The binder covered a largely helical surface of the addiction module antidote protein from Stenotrophomonas, where nonpolar side chains lay among arginines and acidic residues, along with an extended stretch near the target's N terminus. All structures and outcomes here were computed, and none was confirmed by experiment.

Target sequence: MSDSEFKILPINSAAARAAERADYLDVRMRMEGCDESSIARALLLIAELDGMSRIAQACGLSVETLRRQLNGTRPLYLETVLGVMRAMNLQLRVEDREPLQS

Starting minibinder, 91 residues: SDLYFVEAKNVKAKDGKTYAAEGLIDLEKRIIAATLIKDGEVVAVIREELNENFGVSDELKNYPQLSDEELQELLKQIMEKAIEMLKEMLQ

Folding the sequences together gives this model.
């Protein structure tokens, strides 16, 4: 395989722009091999993209502390997950693990 | 859609090690966040505006009109430049 091979996943490929952050996180959580580390990295990317200083301030954390929690060097606390989501005006929802046609 | 998640595996750095890289690209806002990853741990991170250093200014002006193939090439070029930046952060 080539070292230059990329996998590109469109987010909100249907025309609904308003849900982009939620759809991105949903894509990351549905990916094969999803675990604590991959969820932390997913949150890191969207927090960096959206504005790490603003997200960290909203969570009551320093930028350094938030990055450490999201870069895989510390356990990922549920409080941090909820704080980051709230800072981006997102909420967690639970659904049954059914076929992906939902 | 204006947001894209890009994943690259088998990224080789000058240290002889192999990394993964992940990128989140927002073409409307013209920003990227990207990470270099080793053994599940983020070892470098960037957040950059998609400016002239990415060499894609003309394509960014026209991105809604690009074919799927042109769009994929644009995203690949952005991610390749981001990976070069991430590698520079390694010593």
């Amino acid at each position: 395989m080539s070292d230059s091979e990329f996998k590109i996943l469109p987010i909100n490929s249907a025309a609904a722009r308003a849900a982009e952050r939620a759809d991105y996180l949903d894509v990351r959580m549905r990916m094969e091999g999803c675990d604590e580390s991959s969820i932390a990295r997913a949150l890191l990317l969207i927090a960096e993209l959206d504005g790490m200083s603003r997200i960290a301030q909203a969570c009551g954390l320093s930028v350094e502390t938030l990055r450490r929690q999201l870069n895989g060097t510390r356990p990922l606390y549920l409080e941090t997950v909820l704080g980051v989501m709230r800072a981006m005006n997102l909420q967690l929802r639970v659904e049954d693990r059914e076929p992906l046609q939902s | 859609s204006d947001l894209y998640f890009v994943e690259a595996k088998n990224v080789k750095a000058k240290d002889g090690k192999t990394y993964a890289a992940e990128g989140l690209i927002d073409l409307e806002k013209r920003i990227i966040a990207a990470t270099l990853i080793k053994d599940g741990e983020v070892v470098a991170v960037i957040r950059e505006e998609l400016n002239e250093n990415f060499g894609v200014s003309d394509e960014l002006k026209n991105y809604p009109q690009l074919s799927d193939e042109e769009l994929q090439e644009l995203l690949k070029q952005i991610m390749e430049k981001a990976i070069e930046m991430l590698k520079e952060m390694l010593q």

At the start, the binder's first strand made backbone hydrogen bonds with target Lys7, Leu9 and Ile11. Its sheet faced the target's helices, and its second helix lay against target Phe6 and Ile8. Each design was made by editing the running best, initially this starting binder, and was compared with it.

Predicted affinity following F5I+A33M+V42P turned out far lower. In the first strand, Ile5 kept Phe5's contacts with target Tyr24 and Arg28 but lost Met31 and Leu45. Met33 brought bulk to the fourth strand, and Pro42, having no amide hydrogen, lost the fifth strand's backbone bond to target Asn71. The binder shifted, and any of the three edits could have contributed.

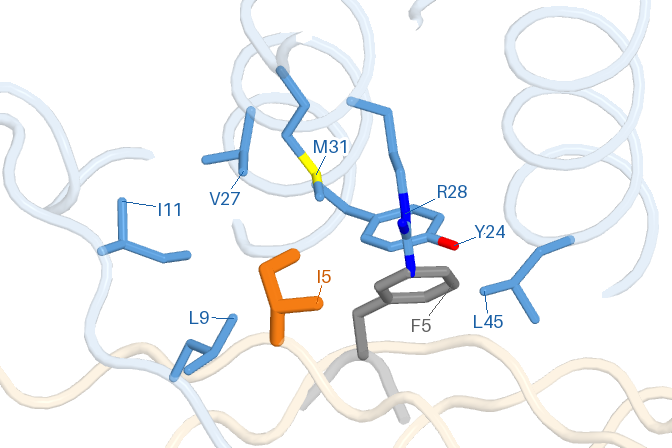
F5I is shown near target Tyr24, Arg28 and Met31, with the old side chain gray, the new one orange and target residues blue. Here and below, any dashes link polar atoms that lie close in one sampled model; the text goes by what most predictions agree on, which may be fewer bonds.

The S1Q+R47W variant was predicted to bind much worse. Binder Arg47, in the fifth strand, had donated hydrogen bonds to the backbone of target Glu48 and Leu49, whereas tryptophan only rested against Leu49. At the binder's N terminus, Gln1 lost serine's bond to target Asn12. Losing these polar anchors may explain why the binder moved.

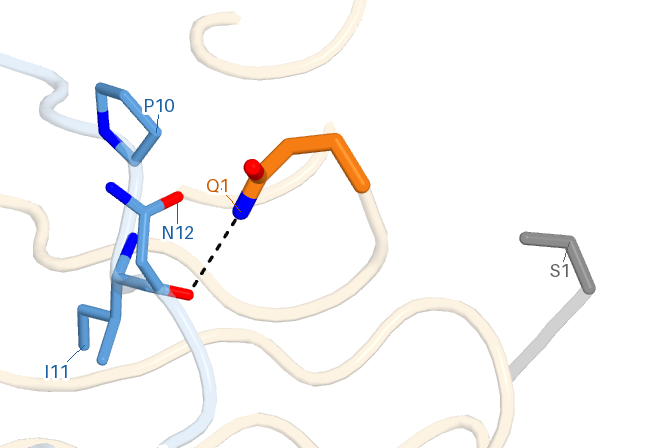
S1Q is shown near target Pro10, Ile11 and Asn12, with the old binder laid onto the new pose.

Next came D2T+E41A+V45L, which gave a tighter predicted binder. Loop residue Asp2 had sat near the like-charged target Glu20, while neutral Thr2 hydrogen-bonded to both Glu20 and Arg17. Trading repulsion for hydrogen bonds plausibly helped, though that edit was not tested alone. In the fifth strand, Ala41 only grazed the target and Leu45 kept valine's contact with target Glu48. All three edits were carried forward.

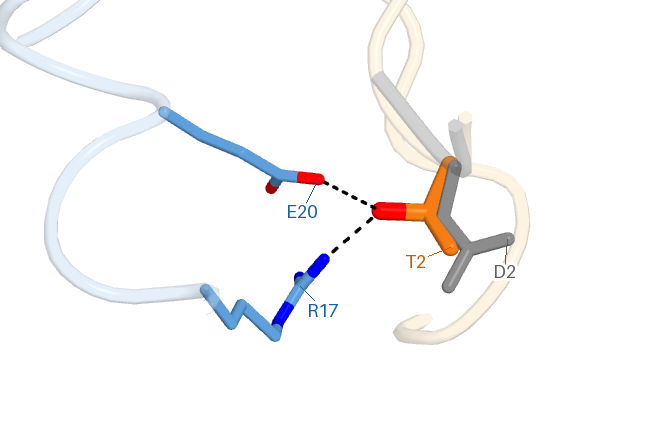
D2T is shown beside target Arg17 and Glu20.

Against the running best, F5Y+G40A+L75M was computed to be about equivalent. Tyr5 met the same target residues as phenylalanine, Ala40 preserved a loop's backbone bond to target Arg41, and Met75 in the second helix still touched target Ile8. These conservative edits appeared to be tolerated, but were not kept.

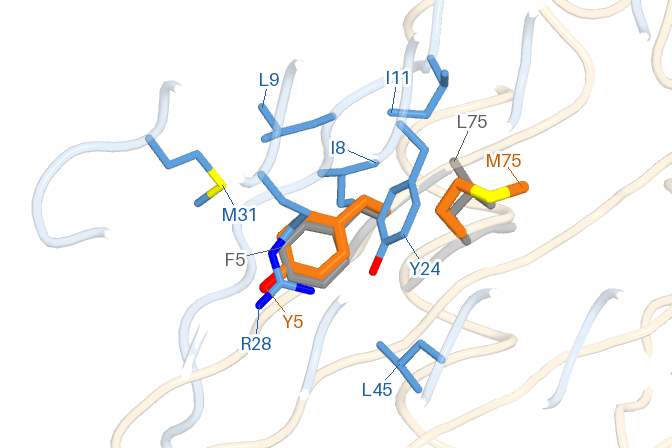
F5Y and L75M are shown with target Ile8, Tyr24, Arg28 and Met31.

Modelled affinity decreased sharply following A33Y+V42S+E84Y. Tyr33 reached target Glu48 and Leu49, but binder Leu24 and Ile31 lost their hold on that leucine, suggesting that the ring displaced its neighbours. Ser42 kept the backbone bond to target Asn71 while giving up valine's packing against Arg41. Binder position 84 had no lasting contact before or after.

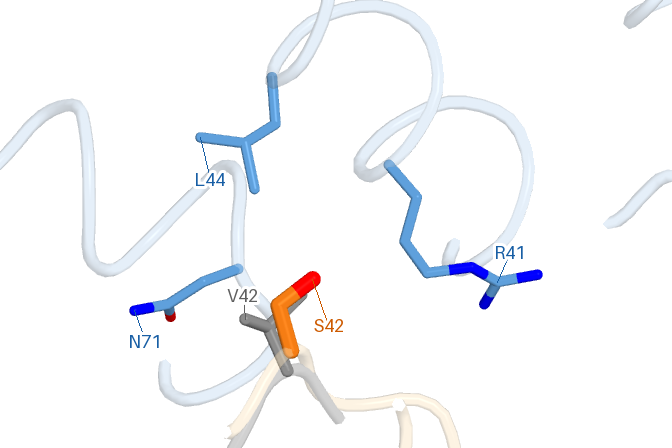
V42S is shown with target Arg41, Leu44 and Asn71.

Expected affinity after F5V+E22L+E80M was far lower, and the binder could not be placed reliably. Glu22, in the third strand, had formed salt bridges with target Arg28 and Arg41, which leucine cannot do. The edits also removed the binder's Phe5 ring and changed a helix contact with target Phe6. The lost charge and ring were both reasonable suspects.

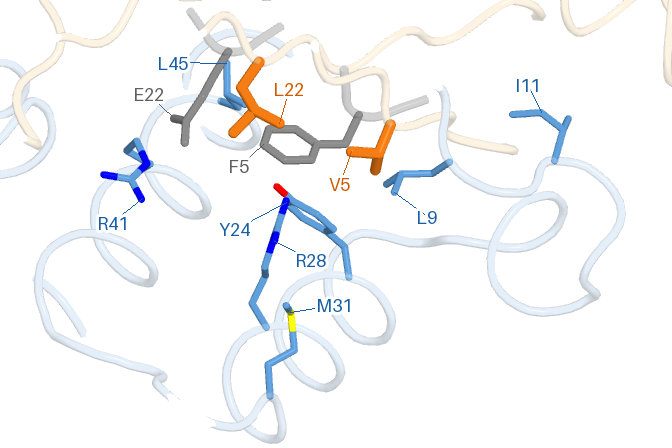
F5V and E22L are shown with target Tyr24, Arg28, Met31 and Arg41.

The L24A+A33L+A41E variant bound much worse in the prediction. Third-strand Leu24 had spanned target Tyr24, Leu45, Ile46 and Leu49, of which alanine reached only the last. The larger Leu33 gained packing nearby and Glu41 touched target Thr73, but the binder shifted. Bulk added on one strand apparently could not replace bulk removed from its neighbour.

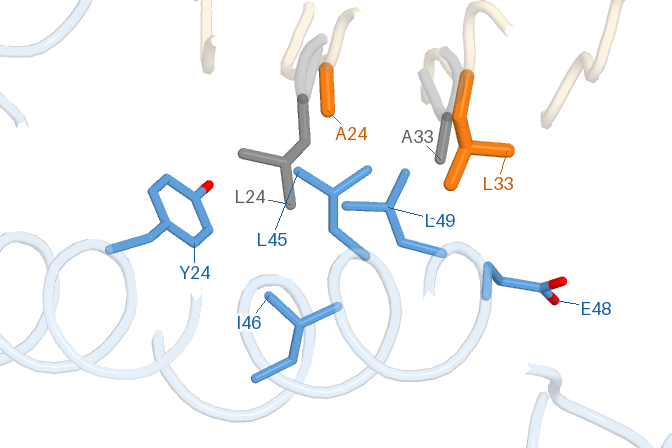
L24A and A33L are shown with target Tyr24, Leu45, Ile46 and Leu49.

With L3V+V42M, the result was a looser predicted binder than the running best. First-strand Val3 kept the backbone bond to target Ile11 but lost leucine's contact with Glu20, perhaps through shorter reach. Met42 stayed bonded to target Asn71 and exchanged packing on Arg41 for Leu44. Since both backbone bonds survived, side-chain fit was the likelier cause.

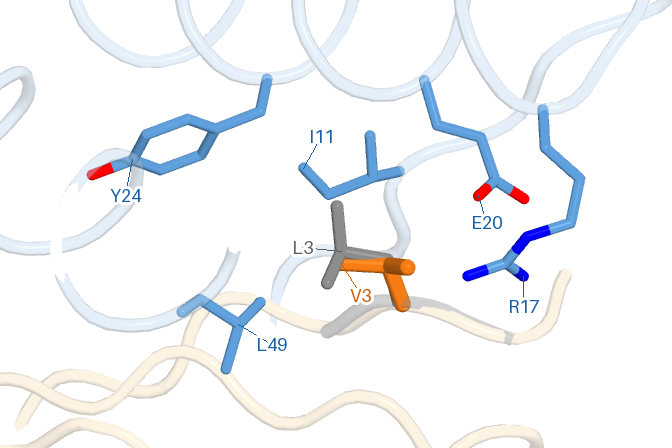
L3V is shown with target Ile11, Arg17 and Glu20.

V6D+I83F, set against the running best, was predicted to bind more strongly. First-strand Asp6 kept valine's contact with target Phe6 but released Ile8, and Phe83 in the second helix lost isoleucine's contact with that same Phe6. Backbone bonds to target Ile11 disappeared, while binder Leu3, Phe5 and Ala33 gained packing on target Arg21, Leu45 and Leu49, respectively. The edited residues' own contacts did not explain the gain, but a looser hold on the extended stretch may have let the sheet settle onto the helices. Both edits were carried forward.

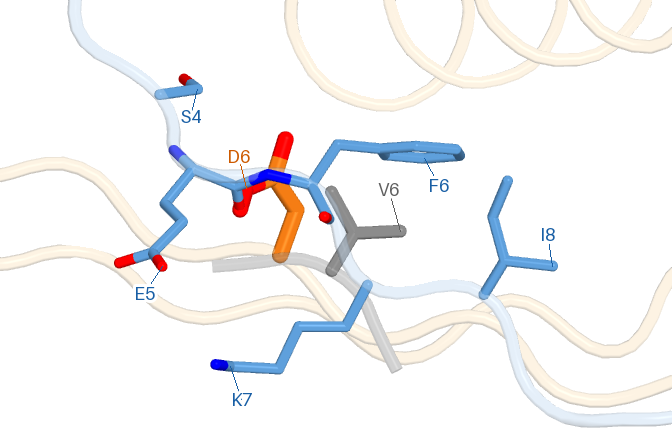
V6D is shown beside target Ser4 through Ile8.

Computed affinity fell steeply following G23P+I32V+I37H, with no dependable placement of the binder. Gly23 and Ile32 had only brushed the target, while fourth-strand Ile37 had lain against target Arg41. Proline restricts the backbone and removes a hydrogen bond donor, so it may have disturbed the binder's third strand.

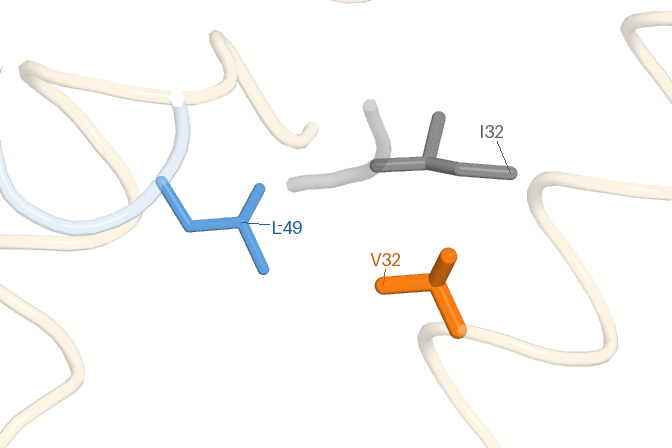
I32V is shown near target Leu49, with the variant laid onto the earlier pose.

Predicted affinity following K29R+L45T+F83L turned out lower. Loop residue Arg29 retained lysine's salt bridge with target Asp50 and added a bond to the Leu49 backbone, but it also approached the positive Arg17 and Arg21. Binder Thr45 lost contact with target Leu44, and position 83 remained disengaged. Repulsion and lost packing may have outweighed the new contacts.

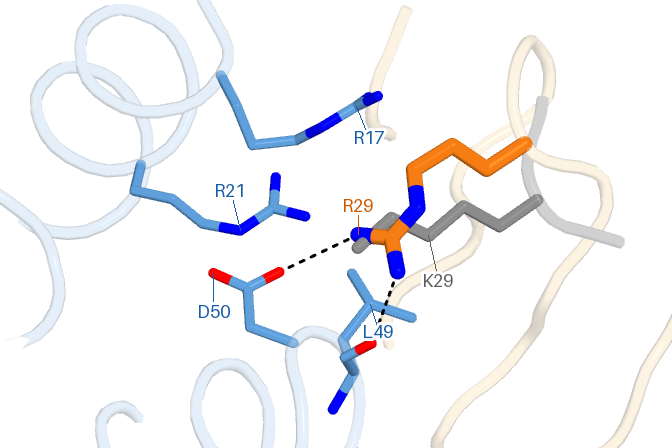
K29R is shown with target Arg17, Arg21, Leu49 and Asp50.

The D6F+A33V+T35F variant was expected to bind far worse. Binder Phe6 reached target Ile8, and the backbone bond to target Ile11 returned. In the fourth strand, Val33 and Phe35 both pressed on target Leu45. The pose shifted and binder Leu3 left target Arg21, so the added bulk may have propped the sheet out of position.

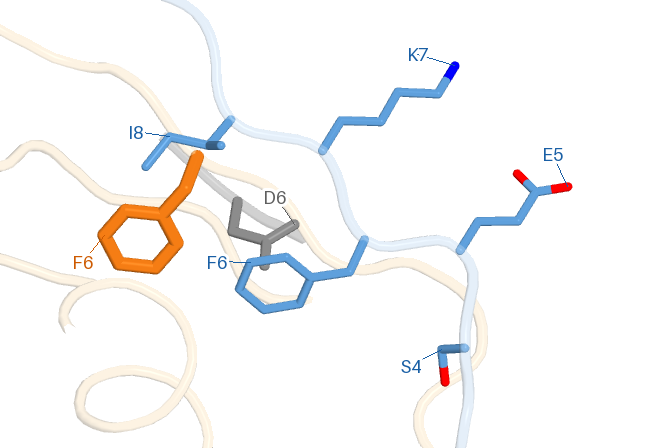
D6F is shown beside target Ser4 through Ile8.

The next design, A33Y+A41D+Q72V, was modelled as a far looser binder whose position was uncertain. Ala41 and Gln72 had made little or no contact, whereas Ala33 had sat directly against target Leu49. Crowding by tyrosine was a plausible cause, although no trustworthy structure could confirm it.

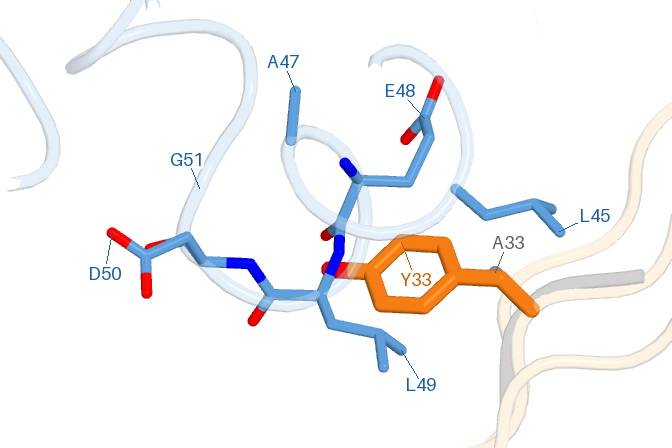
A33Y is shown near target Leu45, Glu48 and Leu49, overlaid on the earlier pose.

Compared with the running best, L24E+K29L+A33M was far weaker in predicted binding and yielded no reliable pose. Glu24 put a charge where leucine had met the target's nonpolar patch, and burying a charge is usually costly. Leu29 could not form the salt bridge to target Asp50, and Met33 again enlarged a small residue.

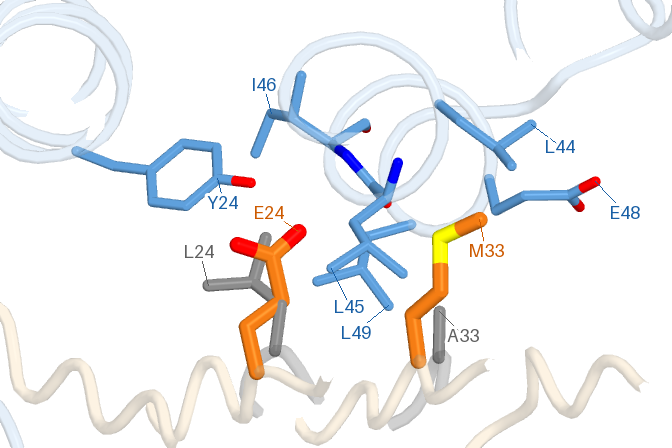
L24E and A33M are shown on the earlier pose with target Tyr24, Leu45, Ile46 and Leu49.

Expected affinity decreased greatly following E22Q+I37D, and the binding geometry was left unresolved. Both original residues had contacted target Arg41. Glutamine kept roughly the shape of Glu22 without the charge for its salt bridges, while Asp37 replaced a nonpolar contact. An acid at this other position apparently could not compensate.

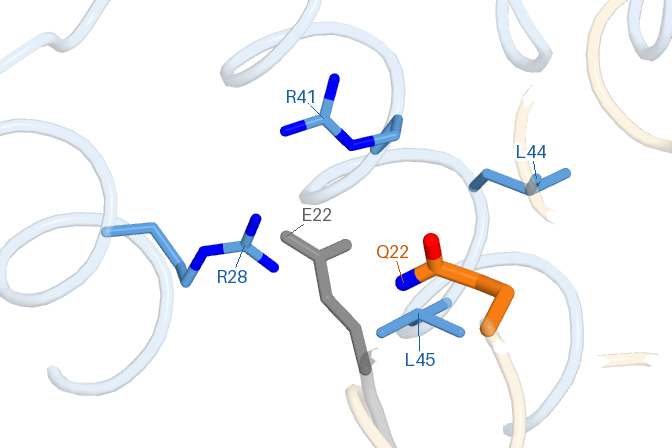
E22Q is shown near target Arg28 and Arg41, overlaid on the earlier pose.

Modelled affinity after D6I+E80D came out far lower. Ile6 packed against target Ile8 instead of Phe6, and the backbone bonds to Ile11 returned, while contacts with target Arg21, Leu44 and Leu45 were lost. Binder position 80 had no stable contact in either form, which pointed to position 6 as the likelier cause.

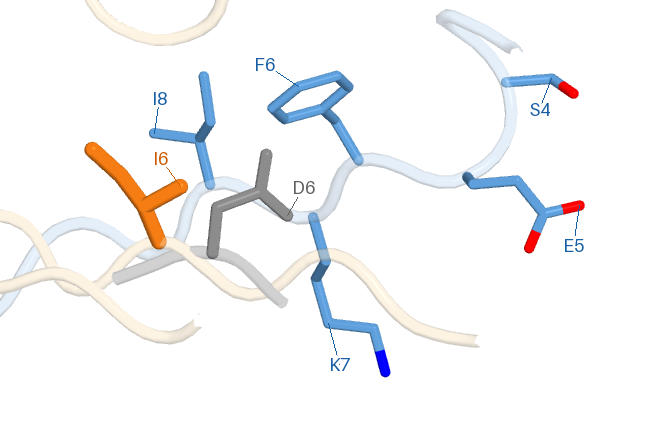
D6I is shown beside target Ser4 through Ile8.

The F5V+A33P+G40N variant was predicted to bind much worse and could not be positioned with confidence. Valine lacked the ring that had reached target Tyr24, Arg28, Met31 and Leu45. Pro33 may also have distorted the binder's fourth strand, and Asn40 altered the loop that had bonded to target Arg41.

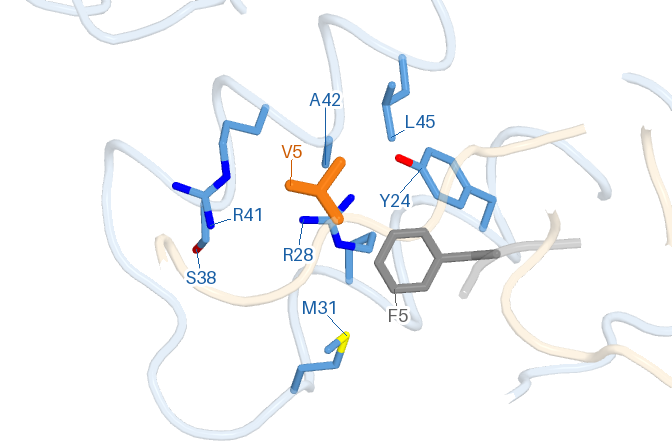
F5V is shown on the earlier pose with target Tyr24, Arg28, Met31 and Leu45.

D6V+I37V+L45V produced a much looser binder in the computation. Val37 still touched target Arg41, but Val45 no longer reached target Leu44. Val6 moved onto target Ile8, and binder Leu3 again traded target Arg21 for Ile11. This repeated pattern suggested that a nonpolar residue at position 6 drew the first strand into a less favorable arrangement.

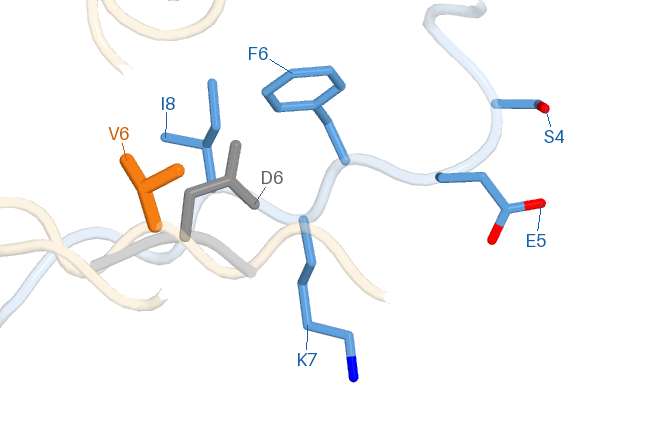
D6V is shown beside target Ser4 through Ile8.

Relative to the running best, predicted binding for F5I+K9N was far weaker. Ile5 left the helical site that phenylalanine had occupied and touched target Phe6, while loop residue Asn9 found target Ser2 in a shifted pose. A branched aliphatic side chain seemed a poor substitute for the ring, though the loop edit may have contributed.

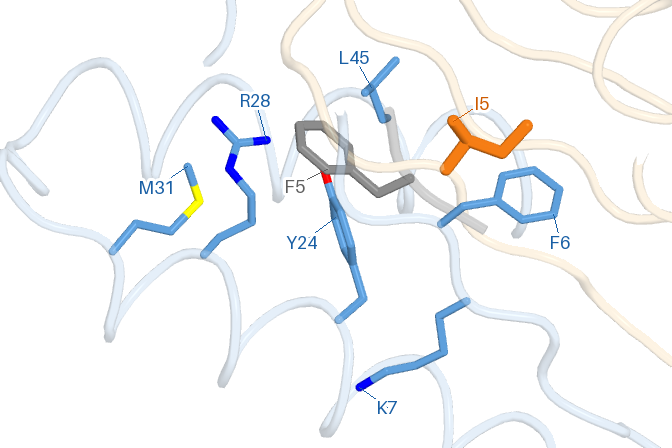
F5I is shown with target Phe6, Tyr24, Arg28 and Met31.

The overall best design carried D2T+V6D+E41A+V45L+I83F. Its interface was modelled with confidence, and it was predicted to bind far better than the starting binder.

Final sequence: STLYFDEAKNVKAKDGKTYAAEGLIDLEKRIIAATLIKDGAVVALIREELNENFGVSDELKNYPQLSDEELQELLKQIMEKAFEMLKEMLQ

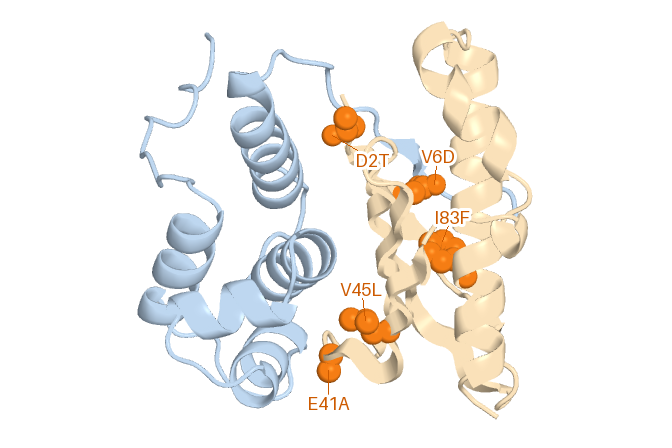
The whole final complex is shown with the target pale blue, the binder pale orange and the side chains that differ from the start as orange spheres.

Taken together, the predictions favored a sheet seated closely on the target's helices, although edits always came in groups and each position's role remained an inference. The core called for an aromatic ring at binder position 5, against target Tyr24, Arg28 and Met31, and leucine at 24, against target Leu45, Ile46 and Leu49. Position 33 was best left as alanine, since every design that replaced it fared far worse. Binder Leu3, Ile37, Val42 and Leu45 supplied the surrounding nonpolar contacts.

Among polar contacts, the favored designs paired binder Glu22 with target Arg28 and Arg41, and kept hydrogen bonds from binder Arg47 and the Val42 backbone to the backbones of target Glu48 and Asn71. The best also paired binder Lys29 with target Asp50, and had neutral threonine at position 2 and aspartate rather than a nonpolar residue at 6. The predictions argued against proline in the strands, charge facing the nonpolar patch, like charges at the rim, and bulky side chains added where the sheet already lay close to the target.